User: The target is a DUF3168 domain-containing protein from Hymenobacter.

Target sequence: MPDQPPLDSGAARIFAYLEDVVKRYSPIAHFQIGYPDEQAGAGNTPYPQVFLEAEMQIGEERPGLDTYQVALHVLSLPAEHGTNEGTRLQAGILATTGGYVEELVEILRLEEELTDVKKVSAVSLTDVSTDQASGWRVEISFTYPSAVNREALWSRYTPA

Starting minibinder sequence: SEETVDVLFEDGVIAEFTVRRPDNGLNFAVRRYRSPKSGDVYKVFFHFDSDDRVYMVIAVKIQ

All structures and effects here are computed, and none has been confirmed by experiment.

In round 1, is the binder edit p.Tyr55Thr predicted to improve or spoil binding?

Reply: It tends to spoil it. Tyr55, on the binder's fifth strand, rests against the target's Arg150. With the smaller threonine, no reliable binding arrangement emerges, perhaps because that contact is lost. The starting design remains the template, the best so far.

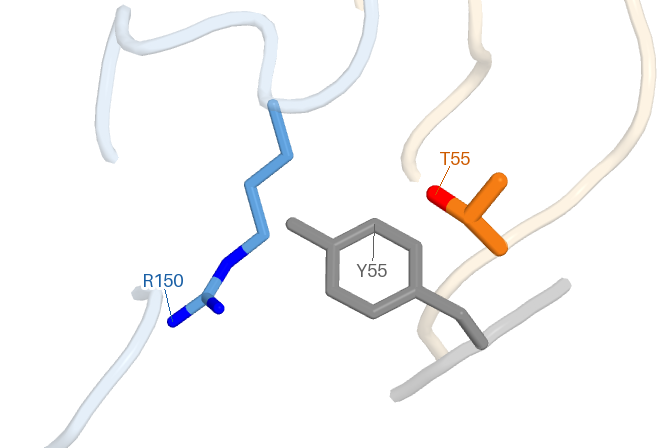
Close-up of p.Tyr55Thr near target Arg150, with the old side chain gray, the new one orange and target residues blue. Here and below, any dashes link polar atoms that lie close in one sampled model; the text goes by what most predictions agree on, which may be fewer bonds.

User: Relative to the template, would p.Phe28Leu be expected to raise or lower binding?

Reply: Lower it, and sharply. Phe28, on the third strand, lies against the target's Glu113, Tyr144 and Pro145, while the leucine variant cannot be placed with confidence. A flat aromatic ring probably covers tyrosine and proline better than a branched chain does.

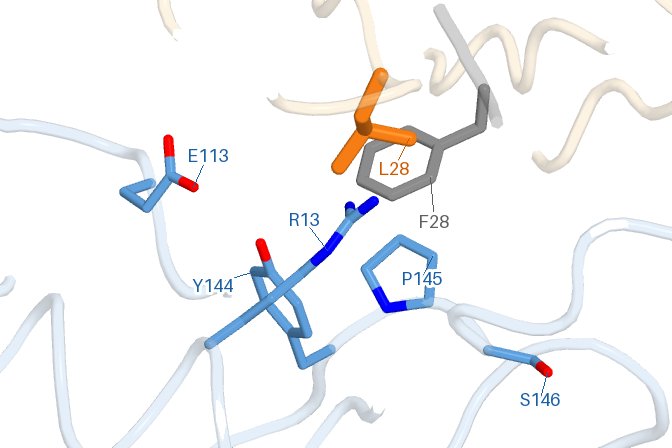
Close-up of p.Phe28Leu with target Glu113, Tyr144 and Pro145.

User: Is predicted binding stronger or weaker with p.Leu26Phe?

Reply: Neither; about equal. Loop residue Leu26 touches the target's Arg13. Phenylalanine keeps that contact and reaches Glu113, and the binder's Asn27 now leans on target Val148. The extra contact brings no clear benefit, so leucine stays.

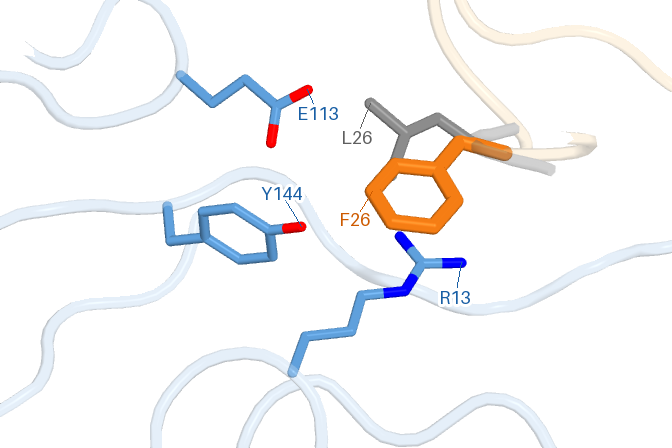
Close-up of p.Leu26Phe with target Arg13, Glu113 and Tyr144.

User: Round 4 combines p.Val13Thr, p.Asp49Ile and p.Tyr55Thr. Do they tend to improve or spoil modelled binding?

Reply: They improve it, and this becomes the template. Binder position 13, on the second strand, makes no lasting contact either way. On the fourth strand, Asp49 lay against target Arg150, whereas the nonpolar Ile49 meets Pro5 and Pro6. Position 55 trades its Arg150 contact for a backbone hydrogen bond to target Asn149.

The binder also settles differently. Its Asn24 now touches target Tyr17 and hydrogen-bonds to Glu113, though its Arg21 comes near the like-charged Arg13. Its Leu26 leaves Arg13, and its Asn27 loses hydrogen bonds to Arg13 and the Ser146 backbone. This round cannot credit any one edit.

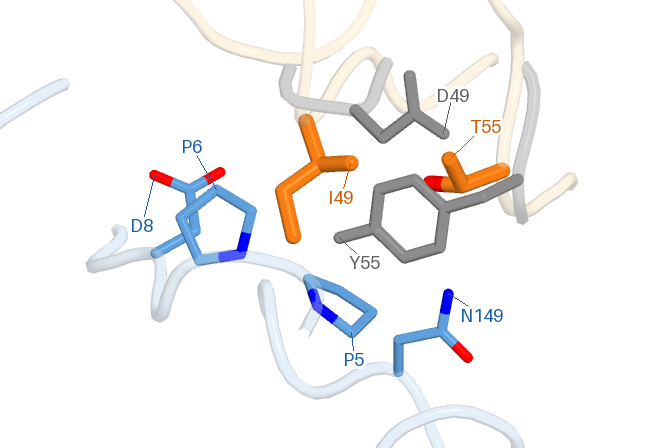
Close-up of p.Asp49Ile and p.Tyr55Thr with target Pro5, Pro6 and Asn149, the old binder laid onto the new pose.

User: Would p.Asn24Ile, p.Gly25Ile and p.Ile58Asn together be expected to raise or lower binding?

Reply: Lower it greatly, with no dependable complex predicted. Isoleucine cannot reproduce Asn24's hydrogen bond to target Glu113. Gly25 grazes target Arg13, Ala16 and Tyr17, where bulk may crowd the loop, and Asn58 puts a polar group where Ile58 brushes target Gly64, Pro145 and Ser146. Any of these could be responsible.

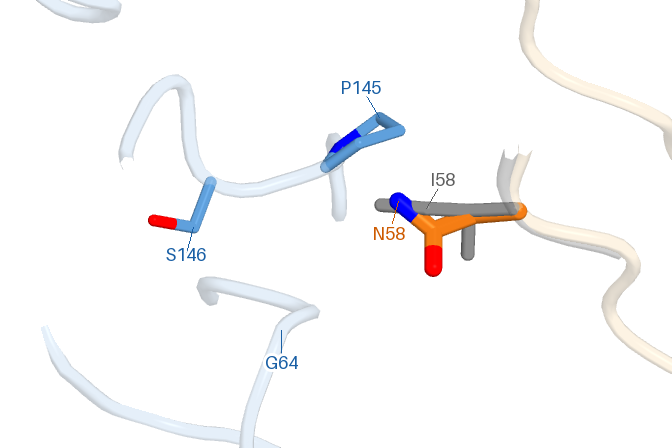
Close-up of p.Ile58Asn, laid onto the template's pose, with target Gly64, Pro145 and Ser146.

User: Round 6 applies p.Leu26Phe to the current template. Is predicted binding stronger or weaker?

Reply: Much weaker. Leu26 now nestles against the target's Tyr17, Glu113 and Tyr144, and with phenylalanine the placement becomes uncertain. The ring was tolerated in the earlier arrangement, so this site is probably tighter.

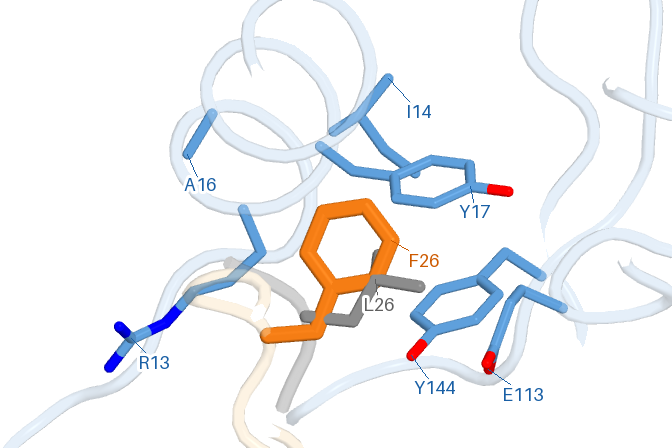
Close-up of p.Leu26Phe, laid onto the template's pose, with target Tyr17, Glu113 and Tyr144.

User: Do p.Leu26Phe, p.Asn27Gln and p.Phe45Leu jointly improve or spoil predicted binding?

Reply: They spoil it badly, leaving no credible docking. Besides altering Leu26, they lengthen Asn27, which hydrogen-bonds to target Asp8 and touches Arg13, and remove the Phe45 ring from target Tyr144 and Pro145. Since p.Leu26Phe is very damaging by itself, the others cannot be judged.

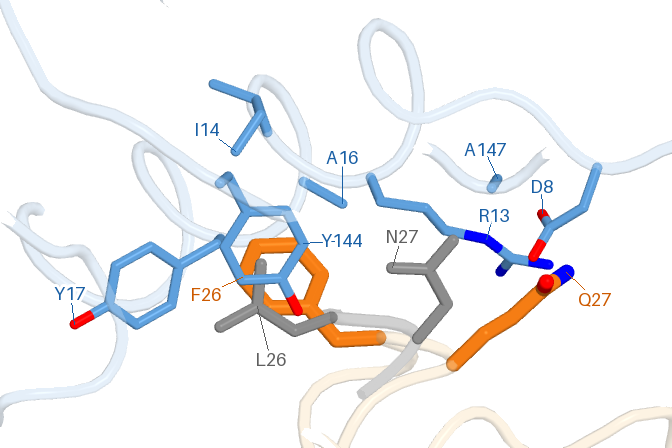
Close-up of p.Leu26Phe and p.Asn27Gln, laid onto the template's pose, with target Asp8, Arg13, Tyr17 and Tyr144.

User: Relative to the template, would p.Asn24Asp, p.Thr55Tyr and p.Met56Asp be expected to raise or lower binding?

Reply: Lower it, most likely. Asn24 held target Tyr17 and Glu113, and Met56 lay along Ala147, Val148 and Asn149, but neither aspartate keeps a stable contact. Asp24 may be repelled by Glu113. Tyr55 exchanges the Asn149 backbone bond for contact with target Arg150.

The binder slides toward its original arrangement. Its Leu26 leaves target Tyr17 and Tyr144 for Arg13, and its Asn27 again bonds to Arg13 and the Ser146 backbone. Each edit's share is unclear.

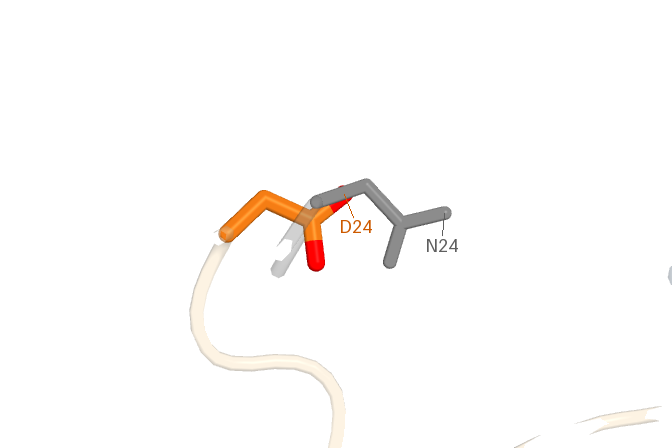
Close-up of p.Asn24Asp, with the old binder laid onto the new pose and no target residue near enough to draw.

User: With p.Val30Ala, p.Lys43Phe and p.Phe45Leu, is modelled binding stronger or weaker?

Reply: Far weaker, and the binder finds no definite position. Val30 touches target Glu113, Lys43 hydrogen-bonds to the backbone of target Glu112 and Leu114, and Phe45 covers Tyr144 and Pro145. The edits shrink nonpolar side chains and remove a hydrogen-bond donor at once, so the cause is unresolved.

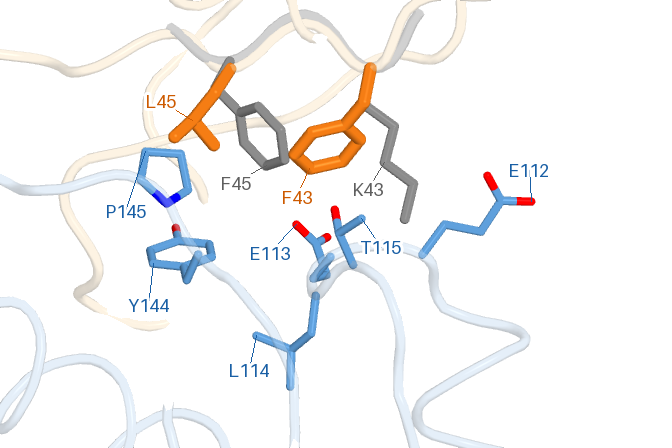
Close-up of p.Lys43Phe and p.Phe45Leu, laid onto the template's pose, with target Glu112, Leu114, Tyr144 and Pro145.

User: Does p.Leu26Gln tend to improve or spoil binding in the predictions?

Reply: It spoils it severely, and no trustworthy complex forms. Glutamine brings a polar amide to where Leu26 meets target Tyr17, Glu113 and Tyr144. Together with round 6, this suggests the site wants a nonpolar side chain of modest size.

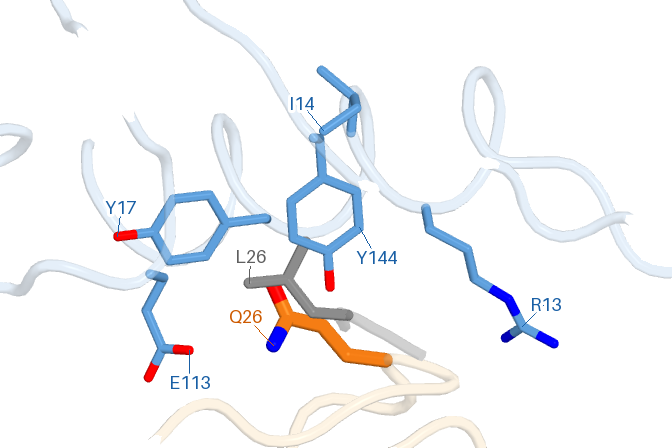
Close-up of p.Leu26Gln, laid onto the template's pose, with target Tyr17, Glu113 and Tyr144.

User: Would p.Lys43Leu be expected to raise or lower binding?

Reply: Lower it steeply, leaving the docking uncertain. Lys43, on the fourth strand, rests against target Glu112 and bonds to the backbone of Glu112 and Leu114. Leucine offers a hydrocarbon surface but no amino group, so the hydrogen bonds, and perhaps the positive charge, seem to be what matters.

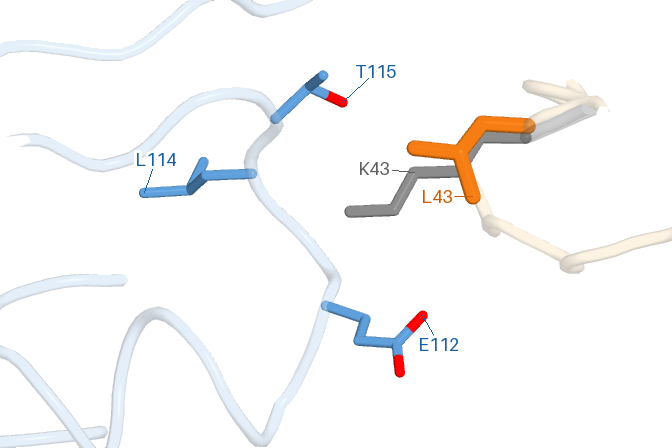
Close-up of p.Lys43Leu, laid onto the template's pose, with target Glu112, Leu114 and Thr115.

User: Is predicted binding stronger or weaker with p.Arg32Tyr, p.Lys43Glu and p.Met56Leu?

Reply: Much weaker, with no convincing placement. Tyrosine cannot keep Arg32's salt bridge to target Glu112, and Glu43 puts a negative charge beside that same glutamate. Leu56 changes the side chain lying along target Ala147 to Asn149. Charge mismatch is a plausible cause, though it is not isolated.

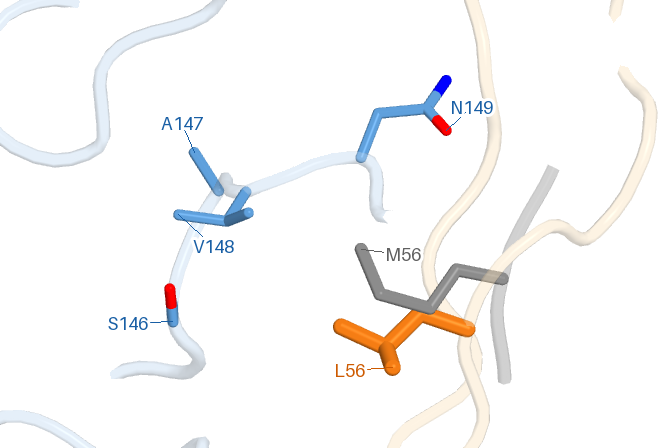
Close-up of p.Met56Leu with target Ser146, Ala147, Val148 and Asn149.

User: Does p.Ala29Glu improve or spoil modelled binding?

Reply: It spoils it greatly, and the binder cannot be docked reliably. Ala29, on the third strand, has no persistent contact with the target, so contacts don't explain this. A larger, charged residue might disturb the binder's own fold.

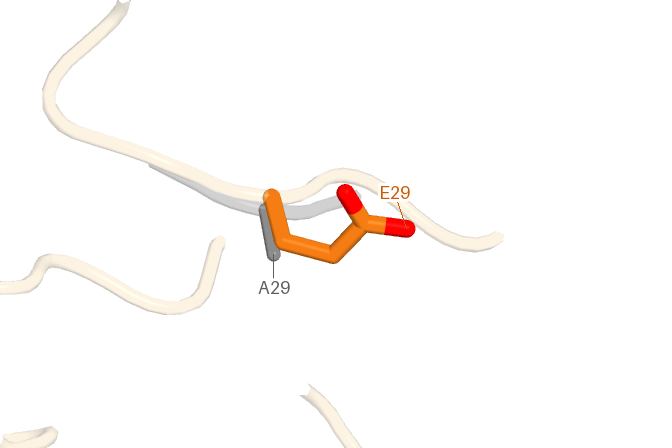
Close-up of p.Ala29Glu, laid onto the template's pose, with no target residue near enough to draw.

User: Would p.Asn27Tyr, p.Phe45Leu and p.Ile49Leu be expected to raise or lower binding?

Reply: Lower it drastically, with no well-defined complex. A bulky ring replaces Asn27 beside target Asp8 and Arg13, Phe45's ring is taken from Tyr144 and Pro145, and the side chain touching Pro5 and Pro6 changes shape. Every variant with p.Phe45Leu so far fares poorly, but each carries other edits too.

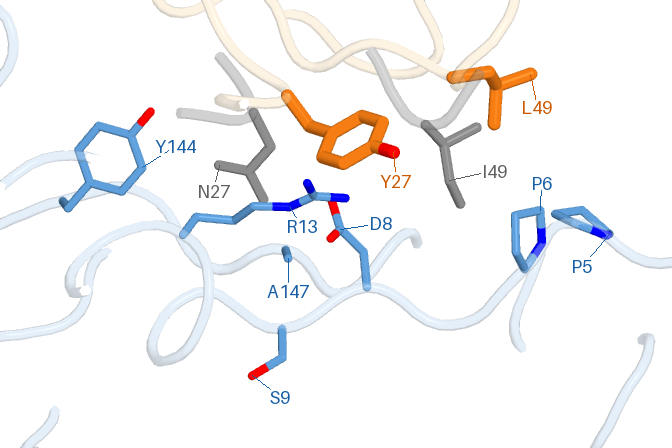
Close-up of p.Asn27Tyr and p.Ile49Leu, laid onto the template's pose, with target Pro5, Pro6, Asp8 and Arg13.

User: With p.Thr55Tyr alone, is predicted binding stronger or weaker?

Reply: Far weaker. Tyrosine returns to target Arg150, and the backbone bond to Asn149 goes. As the binder moves, its Leu26 touches target Arg13, its Asn27 bonds to the Val148 backbone and its Phe28 meets Glu113, but its Asn24 loses Tyr17 and Glu113.

Threonine thus matters in this template, although it hurt in round 1. Its value apparently depends on the edits that accompanied it in round 4 and the arrangement they allow together.

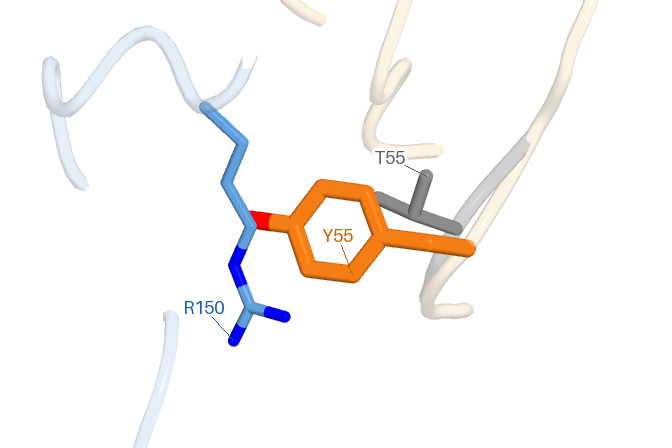
Close-up of p.Thr55Tyr with target Arg150, the old binder laid onto the new pose.

User: Is p.Ala59Met predicted to improve or spoil binding?

Reply: It tends to improve it, and this variant becomes the template. Ala59, on the fifth strand, has no consistent target contact, whereas Met59 makes a backbone hydrogen bond to target Arg62. Alanine made that bond in the starting design, so methionine probably helps indirectly, perhaps by steadying the strand.

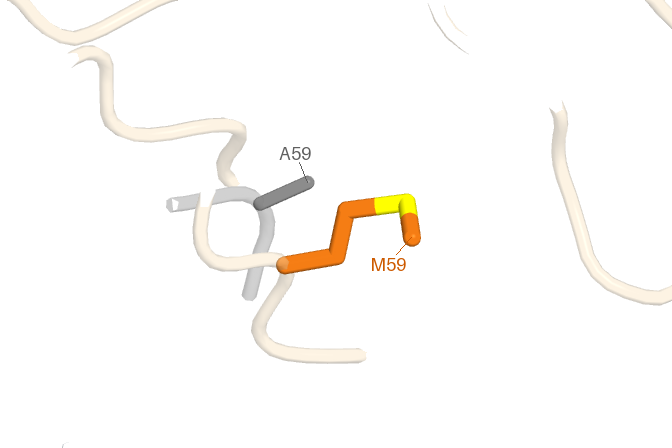
Close-up of p.Ala59Met, with no target residue near enough to draw.

User: Relative to this template, would p.Asn24Leu be expected to raise or lower binding?

Reply: Lower it by a wide margin, leaving the binder's position in doubt. Asn24 touches target Tyr17 and hydrogen-bonds to Glu113. Leucine is similar in size but cannot make that bond. A neutral hydrogen-bond donor seems needed, which also fits the variants carrying isoleucine or aspartate here.

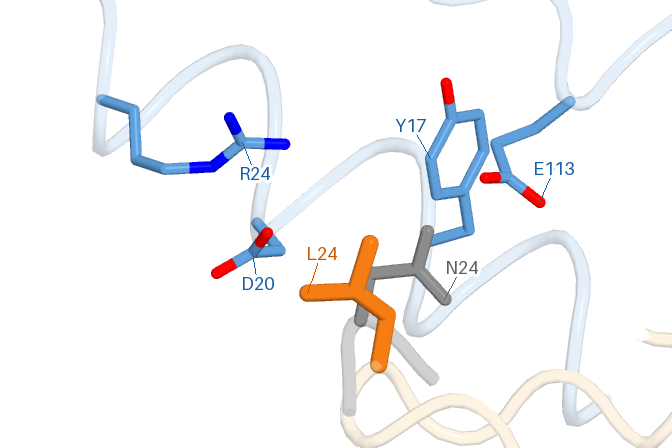
Close-up of p.Asn24Leu with target Tyr17, Asp20, Arg24 and Glu113.

User: Is modelled binding stronger or weaker with p.Met56Ala?

Reply: Stronger, and the edit joins the template. Met56 by now lies against only Ala147 on the target, and alanine just skims it. Reduced contact doesn't explain a gain, though a small, uncharged side chain may let the fifth strand settle more easily.

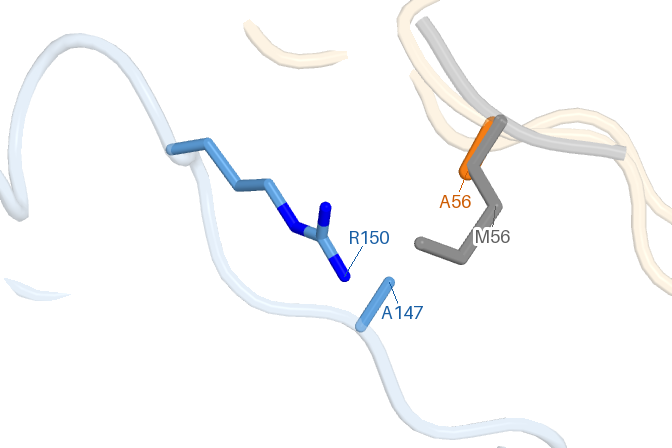
Close-up of p.Met56Ala with target Ala147 and Arg150.

User: Do p.Arg21Asp, p.Asn27Glu and p.His47Met together improve or spoil predicted binding?

Reply: They spoil it heavily, and no reliable complex emerges. Asp21 could in principle relieve the repulsion between Arg21 and target Arg13. However, Glu27 brings a negative charge to where Asn27 bonds to target Asp8, and Met47 replaces the histidine ring against target Ala147. Their effects cannot be separated.

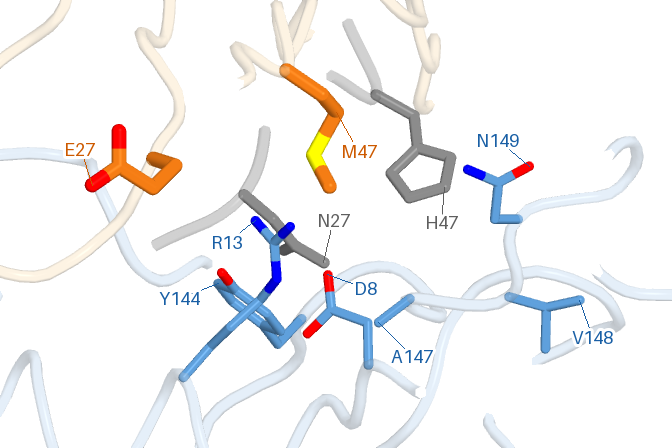
Close-up of p.Asn27Glu and p.His47Met with target Asp8, Arg13 and Ala147.

User: Which design is best overall, and what does this target want from a binder?

Reply: The best is the template from round 18, carrying p.Val13Thr, p.Asp49Ile, p.Tyr55Thr, p.Met56Ala and p.Ala59Met. It is predicted to bind far better than the starting design, with a confidently modelled interface.

Final sequence: SEETVDVLFEDGTIAEFTVRRPDNGLNFAVRRYRSPKSGDVYKVFFHFISDDRVTAVIMVKIQ

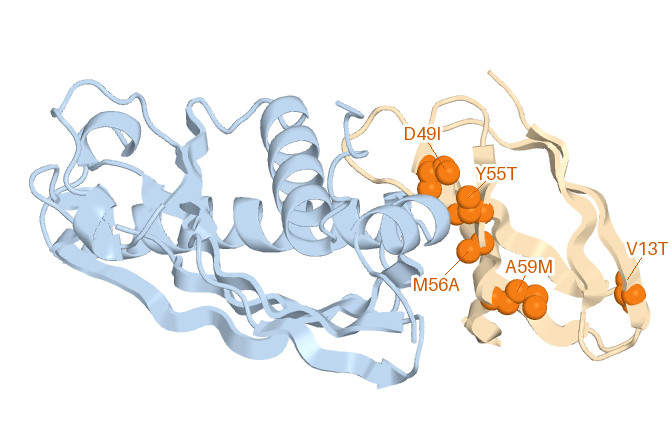
The whole final complex, with the target pale blue, the binder pale orange and side chains that differ from the start as orange spheres.

The predictions favor a nonpolar center over the target's Tyr144 and Pro145, with an aromatic ring at binder position 28 and, less certainly, 45. Binder position 26 suits a medium nonpolar residue, leucine, against target Tyr17 and Tyr144. Around this center they favor matched polar groups: the binder's Asn24 for Glu113 and Lys43 for the backbone of Glu112 and Leu114. Its Asn27 to Asp8, Arg32 to Glu112 and Arg53 to Glu151 pairings are also present, though none is tested alone.

On the binder's fifth strand, they favor small residues at 55 and 56, with Thr55 accompanied by Thr13 and Ile49, which now touches target Asn149. They also favor methionine at 59, whose backbone bonds to target Arg62.

They disfavor bulk or polarity at binder position 26, purely nonpolar replacements at 24 and 43, glutamate at 29, and probably acidic residues facing the target's Asp8, Glu112 or Glu113. These preferences depend on how the binder sits, so an edit needs judging afresh whenever that arrangement changes.